# A nanobody against a Bacillaceae CDI immunity protein

A histidine projected from a helix at the binding site of this target, a CDI immunity protein domain-containing protein from Bacillaceae. The site also included helical leucines and lysines, and a loop carrying threonine, tyrosine and glycines. Every structure here was computed, and every outcome reflects a prediction model's rating of the interface rather than a measurement.

Target sequence: MQKIVELFHDIDCTLSPMISFYSALSDQKFLKVLHYFSEETGYGNEYYTCTFSGDLEPWEEGYVENGIEFLDGTGDTDKSVIVDYETFLTYLHKICHVYMEDHAHDKEKVMALLHKIKQNHSNED

Starting nanobody: QLQLVETGGGLVKPGGSLRLSCVVSGFPVRDYAIAWVRQAPGKELEWVSSIISFIGLTYYEDSVKGRFTISTDNAKNTLYLQMSSLKPEDTAVYYCAREKGSGRGGGPRFDHWGQGTQVTVSS

Modelled complex:
């Protein structure tokens, strides 16, 4: 979803790894990644990753104790940010609306997955 | 605990059909990405097909598109692979597995596996 960078360029630059992750994500993969998020699991490749605390064991390299980590490995040095669940949901909600603008036929699937993601957080509170 | 058990393998002639079943316990098949993965003798594991029935999403490896159909019966908590137009190169042990995110290469990772069922396509 290439237009994500332009829509969010004014936010805190520390969030740029998260914005880059969504910007690089192909439209064909969005629903699958959203489904992974509904299972509290991440997605990644050699360039961009999203990691939940349950994705790794505490002794593994890259383990995230609290929050969700977005990593951008495209530059000379890796950049990352760890966001709390509230921040994750806030931006995910906005990203889902951007996706639905170009994929209106997926609206019911997106909303069902987003609802499940929100429930995971609510049940933990 | 989590358990996946494949059945339905066997010997079939080229052009034949076979339906594999994977009975799941410990989690609802509806809510997770579940896949068929196969391993031919002496070869690496090869992803075949995935389903996320909650959102009606199915994926197929190119060589099986149009010949294989993945489905679930959520009431029986069971995953199926309907195979038709079988070829000798489809000979493999077939596993069902639950997906858990993706690896660094962009392919799916799996956290739970069945024991596998043998499919042999031979004249």
């Amino acid at each position: 979803m290439q237009k994500i960078v332009e829509l969010f360029h004014d936010i805190d630059c520390t969030l740029s790894p998260m914005i880059s992750f969504y910007s690089a994500l192909s439209d064909q993969k969005f629903l699958k990644v959203l489904h992974y998020f509904s299972e509290e699991t991440g997605y990644g490749n050699e360039y961009y990753t999203c990691t939940f605390s349950g994705d790794l064991e505490p002794w593994e390299e890259g383990y995230v104790e609290n929050g969700i980590e977005f990593l951008d490995g495209t530059g000379d040095t890796d950049k990352s940010v760890i966001v709390d669940y509230e921040t994750f949901l806030t931006y995910l909600h906005k990203i889902c609306h951007v996706y639905m603008e170009d994929h209106a036929h997926d609206k019911e699937k997106v909303m069902a997955l987003l609802h499940k993601i929100k429930q995971n957080h609510s049940n933990e509170d | 605990q989590l358990q996946l058990v494949e059945t339905g393998g066997g010997l079939v002639k080229p052009g034949g059909s076979l339906r594999l079943s994977c009975v799941v316990s410990g989690f609802p098949v509806r809510d997770y990405a579940i896949a068929w993965v196969r391993q031919a003798p002496g070869k690496e594991l090869e992803w075949v097909s995935s389903i996320i029935s909650f959102i009606g999403l199915t994926y197929y490896e190119d060589s099986v598109k149009g010949r294989f159909t993945i489905s679930t019966d959520n009431a029986k908590n069971t995953l199926y692979l309907q195979m038709s137009s079988l070829k000798p190169e489809d000979t493999a042990v077939y596993y069902c597995a639950r997906e858990k995110g993706s690896g660094r290469g962009g392919g799916p990772r799996f956290d739970h596996w069945g024991q596998g069922t043998q499919v042999t396509v031979s004249s």

Numbering is sequential along each chain and follows no antibody scheme. In the starting model, CDR2 lay against the target's helices and CDR3 reached along its loop. Each round was made from, and compared with, the best design so far, called the baseline.

## The helical face and the adjoining loop

In round 1, p.Ile55Glu in CDR2 was predicted to be tolerated, ranking about level with the baseline. Isoleucine had rested against target Lys109 and Leu113, with a hydrogen bond from its backbone to Lys109. Glutamate kept that bond and the Leu113 contact and also met target His35, while binder Tyr59 gained a hydrogen bond to the backbone of target Gln28. Its methylene groups may have partly stood in for isoleucine. The mutation was not kept.

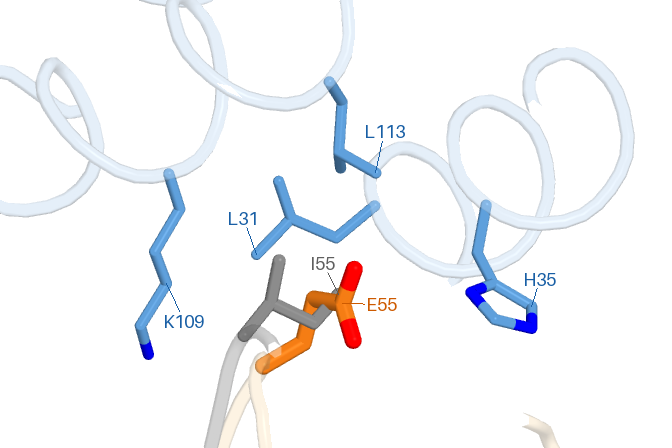
The p.Ile55Glu site, with the old side chain gray, the new one orange, and target Leu31, His35, Lys109 and Leu113 blue. The close-ups each come from a single predicted structure, whose polar contacts are dashed; only those that persist from model to model count as bonds in the text.

Round 2 introduced p.Ser102Arg in CDR3, which ranked lower. Serine had lain against target Tyr43 and hydrogen-bonded to the backbone of Gly44. Arginine could not be placed reliably, perhaps because it was too large to sit so near the target's main chain.

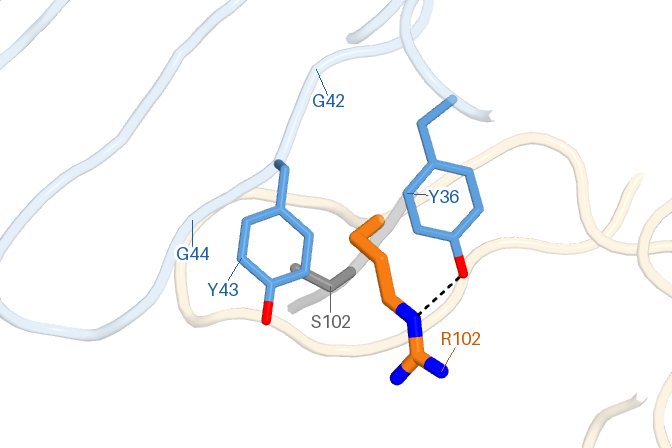
Mutation p.Ser102Arg beside target Tyr36, Gly42, Tyr43 and Gly44.

With p.Pro108Gln in CDR3, round 3 left the ranking essentially unchanged. Both proline and glutamine only grazed target Tyr36. Elsewhere, binder Ser102 gained a main-chain hydrogen bond with target Gly44, and binder Glu99 lost its salt bridge to target Lys32. These shifts may have offset each other, and proline stayed.

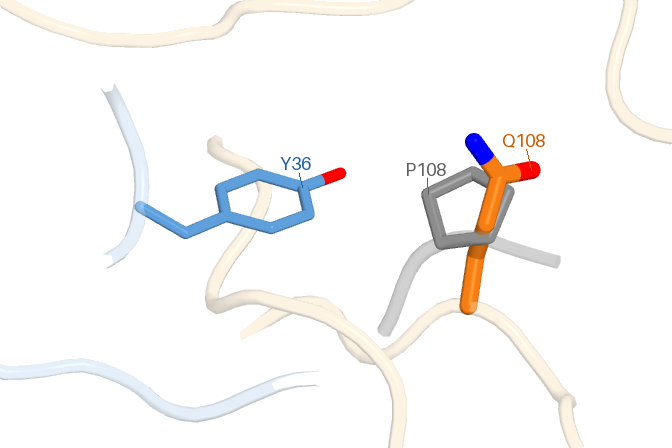
Mutation p.Pro108Gln near target Tyr36.

Round 4 combined p.Phe54Ile + p.Tyr59Arg + p.Glu99Trp and gave a poorer predicted binder. In CDR2, Phe54 had brushed target Ala112 and Leu113, and Tyr59 had leaned on target Lys32. In CDR3, Glu99 had paired with that lysine and hydrogen-bonded to target Tyr36. None of the replacements had a dependable position. Removing an acid and adding a base near the lysine could have been unfavorable, but no mutation was tested alone.

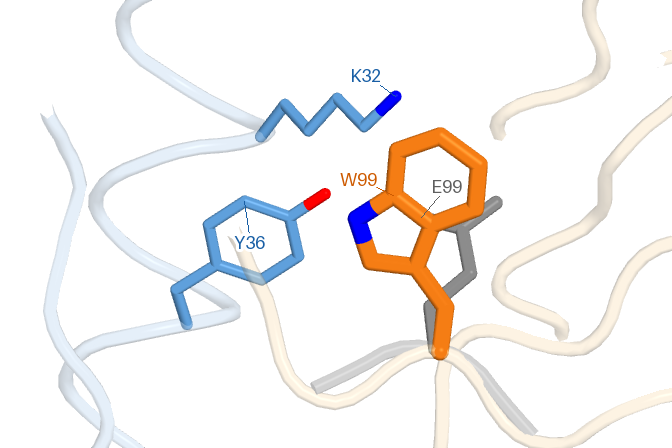
Mutation p.Glu99Trp laid onto the earlier design's pose, with target Lys32 and Tyr36.

In round 5, p.Ile55Asp ranked worse. Isoleucine's contacts with target Lys109 and Leu113 gave way to an uncertain placement. Since glutamate had been tolerated, charge alone was an unlikely cause, and aspartate's shorter reach seemed more plausible.

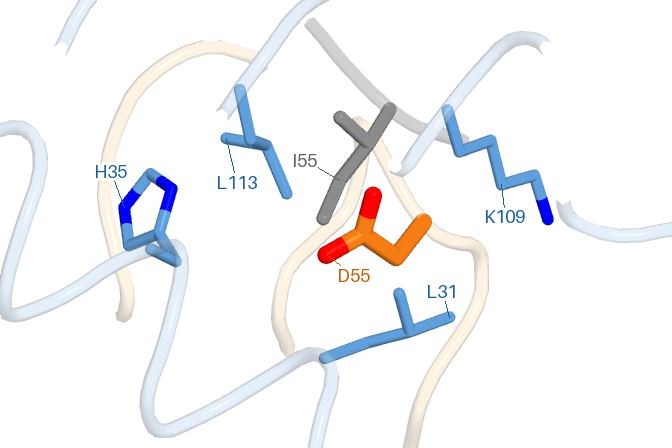
Mutation p.Ile55Asp among target Leu31, His35, Lys109 and Leu113.

Round 6 tried p.Ile55Ser, and predicted binding was weaker. The model could not settle serine where isoleucine had met target Lys109 and Leu113, again suggesting that a short polar side chain offered too little nonpolar surface. The starting design remained the baseline.

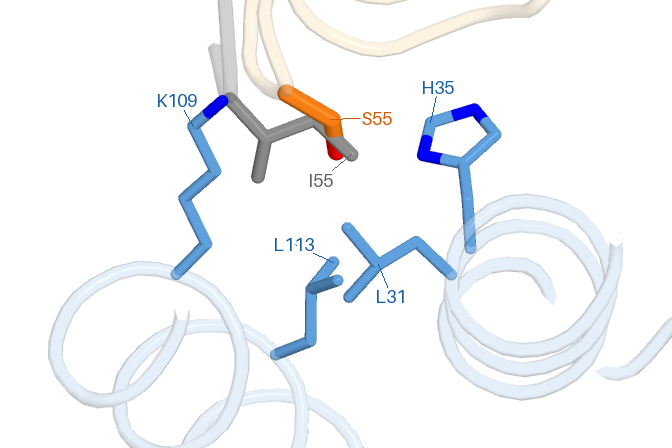
Mutation p.Ile55Ser with target Leu31, His35, Lys109 and Leu113.

In round 7, p.Leu57Glu in CDR2 ranked far higher and became the baseline. Leucine had packed against target Leu31. Glutamate preserved that contact and added a salt bridge to target Lys109, although it also approached the like charge of target Asp106. The new ion pair presumably outweighed the repulsion.

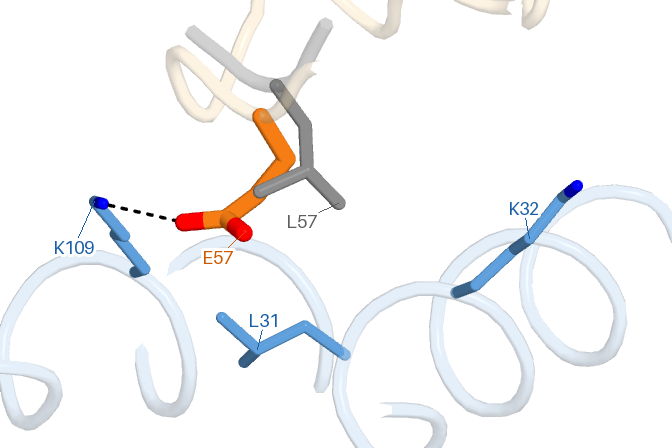
Mutation p.Leu57Glu beside target Leu31, Lys32 and Lys109.

## CDR3 around target Thr41 and Asp55

Round 8 made p.Lys100Gly, which was predicted to be severely damaging. Lysine had rested on target Thr41, whereas glycine had no well-defined position. Beyond removing that contact, glycine may have made CDR3 too flexible to hold its shape.

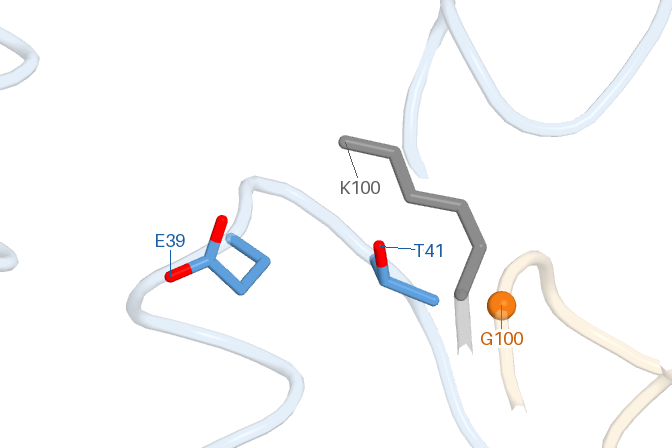
Mutation p.Lys100Gly near target Glu39 and Thr41.

Next along the chain, p.Gly101Asp ranked far lower in round 9. The glycine backbone had hydrogen-bonded to target Thr41, and aspartate could not be located with confidence. Glycine fits tight spaces and adopts backbone angles that other residues resist, and either property may have mattered here.

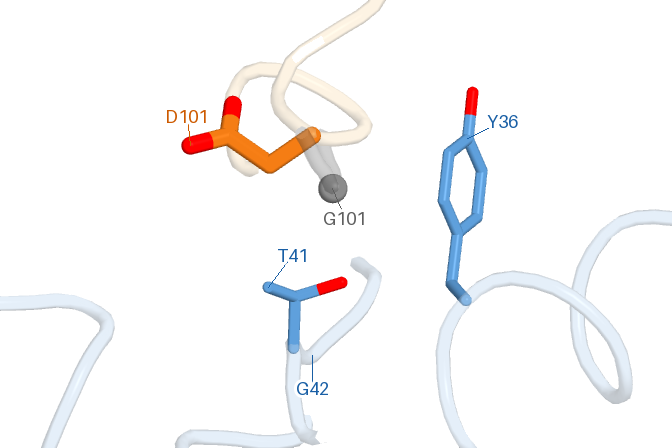
Mutation p.Gly101Asp beside target Tyr36, Thr41 and Gly42.

Round 10 brought together p.Glu57Asp + p.Arg104Trp + p.Arg109Leu, and predicted binding was much weaker. Binder Glu57 had contacted target Leu31 and Lys109. In CDR3, Arg104 had skimmed target Gly44, Asn45 and Glu46, and Arg109 had formed a salt bridge with target Asp55. All the new residues were poorly defined. Disrupted charge pairing was a possible cause, though the individual effects could not be separated. The baseline still carried only p.Leu57Glu.

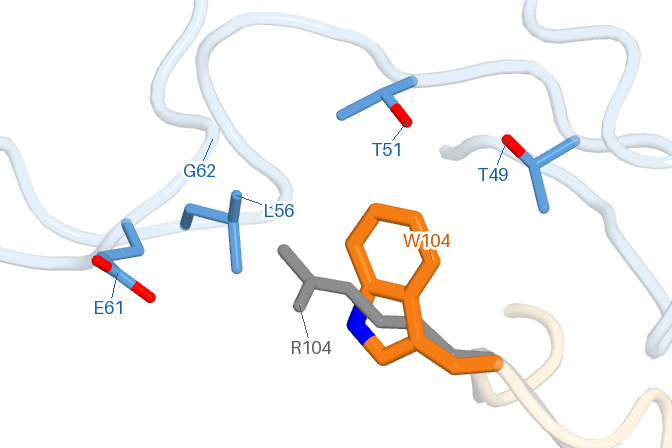
Mutation p.Arg104Trp with target Thr49, Thr51, Leu56, Glu61 and Gly62.

## Target His35 and the loop around Gly42

In round 11, p.Phe54Tyr in CDR2 was predicted to be advantageous and was carried forward. Phenylalanine had sat against target Ala112 and Leu113 in the baseline. Tyrosine retained the Leu113 contact, and both packed against and hydrogen-bonded to target His35. Its hydroxyl probably supplied a polar partner for the imidazole without sacrificing aromatic packing.

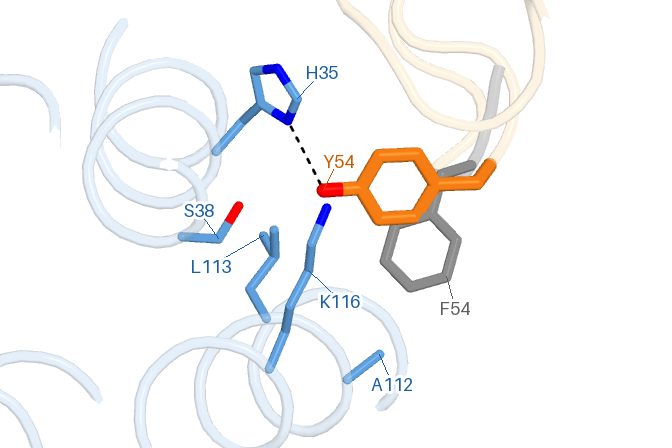
Mutation p.Phe54Tyr among target His35, Ser38, Ala112, Leu113 and Lys116.

Round 12 returned to CDR3 with p.Ser102Ile, a much poorer predicted binder. Serine had hydrogen-bonded to the backbone of target Gly42 and Gly44 while touching Tyr43. Isoleucine lay against target Tyr36 and Tyr43 but made neither bond. Binder Lys100 also lost its packing against target Thr41, and binder Gly106 its main-chain bond with target Gly44. Added hydrophobic contact apparently could not replace the close polar fit.

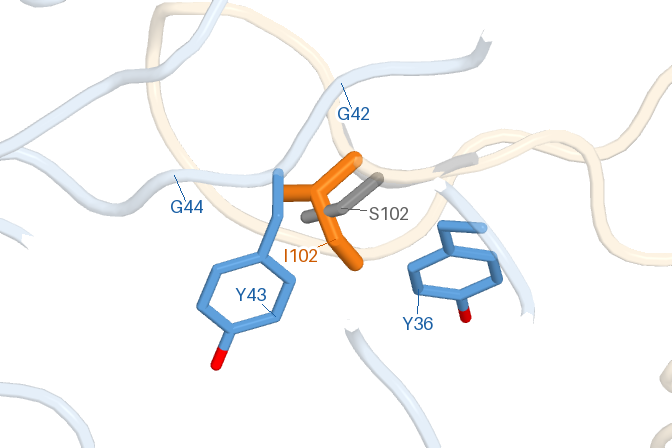
Mutation p.Ser102Ile beside target Tyr36, Gly42, Tyr43 and Gly44.

The mutation in round 13, p.Gly101Ala, ranked far worse. In this baseline, glycine had only lightly touched target Tyr36, Thr41 and Gly42, and alanine's placement was uncertain. That both a methyl group and aspartate were so costly suggested a need for glycine itself, which was retained.

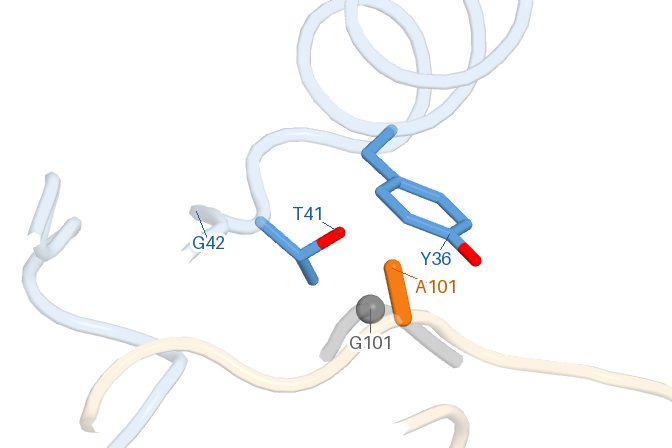
Mutation p.Gly101Ala near target Tyr36, Thr41 and Gly42.

## The rim and the patch around target Lys109

Round 14 tested p.Gly56Glu in CDR2, which ranked about the same and was not adopted. Glycine and glutamate each made only glancing contact with target Lys109. No salt bridge appeared, so merely placing an acid near this lysine seemed insufficient.

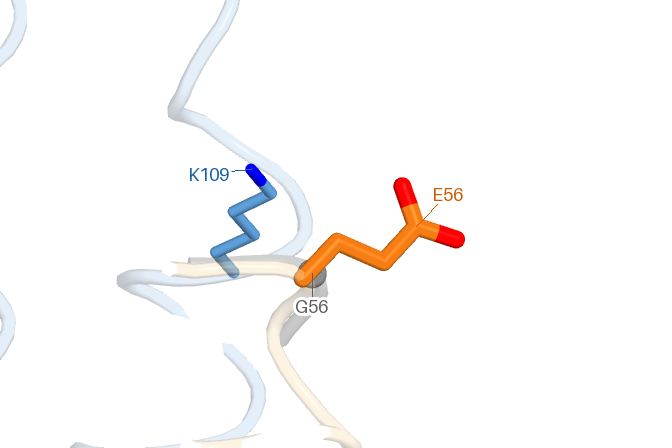
Mutation p.Gly56Glu near target Lys109.

In round 15, p.Gly103Leu in CDR3 was predicted to be tolerated, without displacing the baseline. Leucine, like glycine, scarcely reached target Gly44. Binder Arg104 gained a salt bridge to target Asp78 and binder Gly105 a main-chain bond with target Asn45, while binder Gly106 lost its bond with target Gly44. The loop seemed to trade contacts for no net gain.

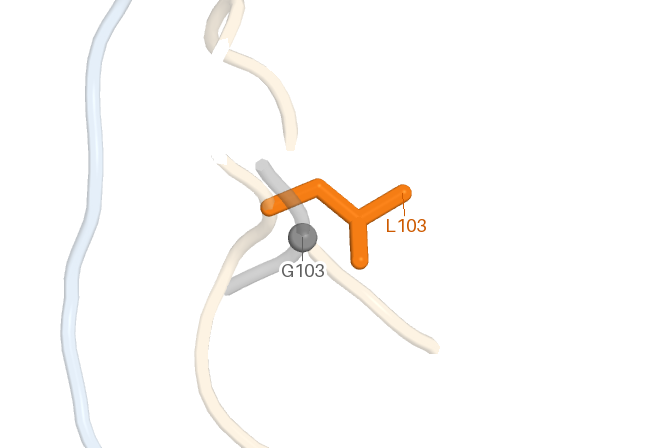
Mutation p.Gly103Leu, with no target residue close enough to be drawn.

Round 16 combined p.Ile55Leu + p.Lys100Glu + p.Gly106Tyr, which ranked higher and became the baseline. In CDR2, Leu55 kept isoleucine's contacts and added target Leu31. In CDR3, Glu100 gave up lysine's packing against target Thr41 and only brushed Tyr36 and Glu39. Binder Tyr106 lay against target Glu46, replacing glycine's main-chain bond with Gly44.

Elsewhere, binder Glu99 gained packing against target Tyr36 but lost its salt bridge to Lys32, and the backbone of binder Gly101 bonded to target Thr41. Binder Ala33 lost its backbone bond to target His35, and binder Ser102 its contact with target Tyr43. The extra packing may have helped, but no single mutation could be credited.

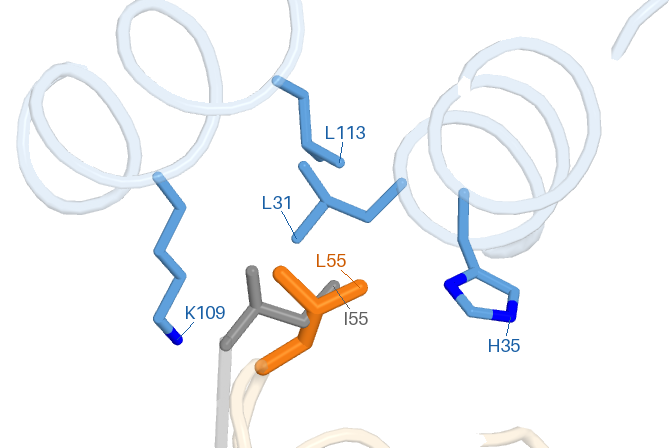
Mutation p.Ile55Leu among target Leu31, His35, Lys109 and Leu113.

With p.Tyr32Val in CDR1, predicted binding in round 17 was about unchanged, and tyrosine stayed. Both side chains made only marginal contact with target His35 and Glu39, suggesting that the ring contributed little in this baseline.

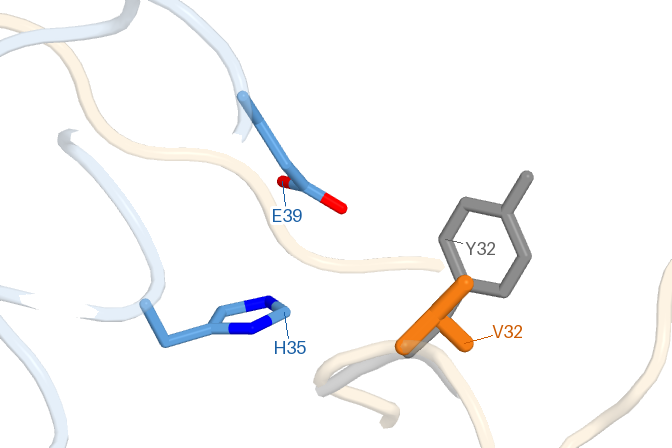
Mutation p.Tyr32Val near target His35 and Glu39.

## The whole interface

The best design came from round 16 and carried p.Phe54Tyr + p.Ile55Leu + p.Leu57Glu + p.Lys100Glu + p.Gly106Tyr. It ranked far higher than the start, and its interface was predicted with confidence.

Final nanobody: QLQLVETGGGLVKPGGSLRLSCVVSGFPVRDYAIAWVRQAPGKELEWVSSIISYLGETYYEDSVKGRFTISTDNAKNTLYLQMSSLKPEDTAVYYCAREEGSGRGYGPRFDHWGQGTQVTVSS

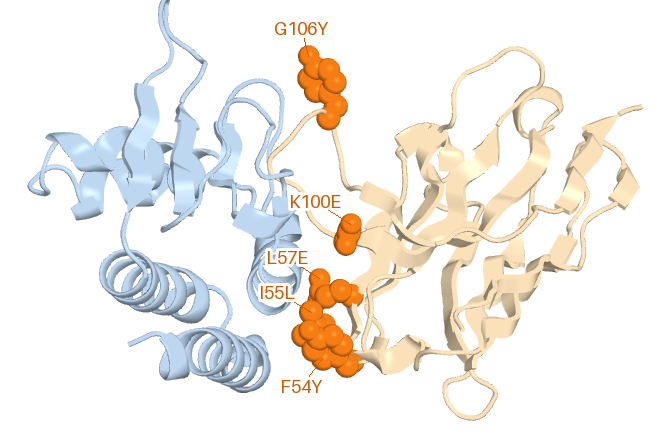
The final complex, with the target pale blue, the binder pale orange and side chains that differ from the start as orange spheres.

On the helical face, the predictions favored a CDR2 that combined packing with well-placed polar groups. That meant tyrosine at binder position 54 for target His35, and a side chain at 55 long enough to reach target Leu113, such as leucine or isoleucine. Glutamate at 57 gave the largest gain and stayed against target Leu31, although its salt bridge was absent from the final model. Binder Ile52 and Tyr59 lay against target Lys32.

In CDR3, the predictions favored glycine at 101 and serine at 102, whose backbones bonded to target Thr41 and Gly42. Around them, binder Glu99 engaged target Tyr36, binder Tyr106 met target Glu46, and binder Gly103, Arg104 and Arg109 contacted target Asp55 or Leu56. Binder positions 32, 56, 103 and 108 each accepted the one substitution tried, without benefit. The predictions argued against short polar residues at binder position 55, glycine at 100, a side chain at 101 and bulky residues at 102.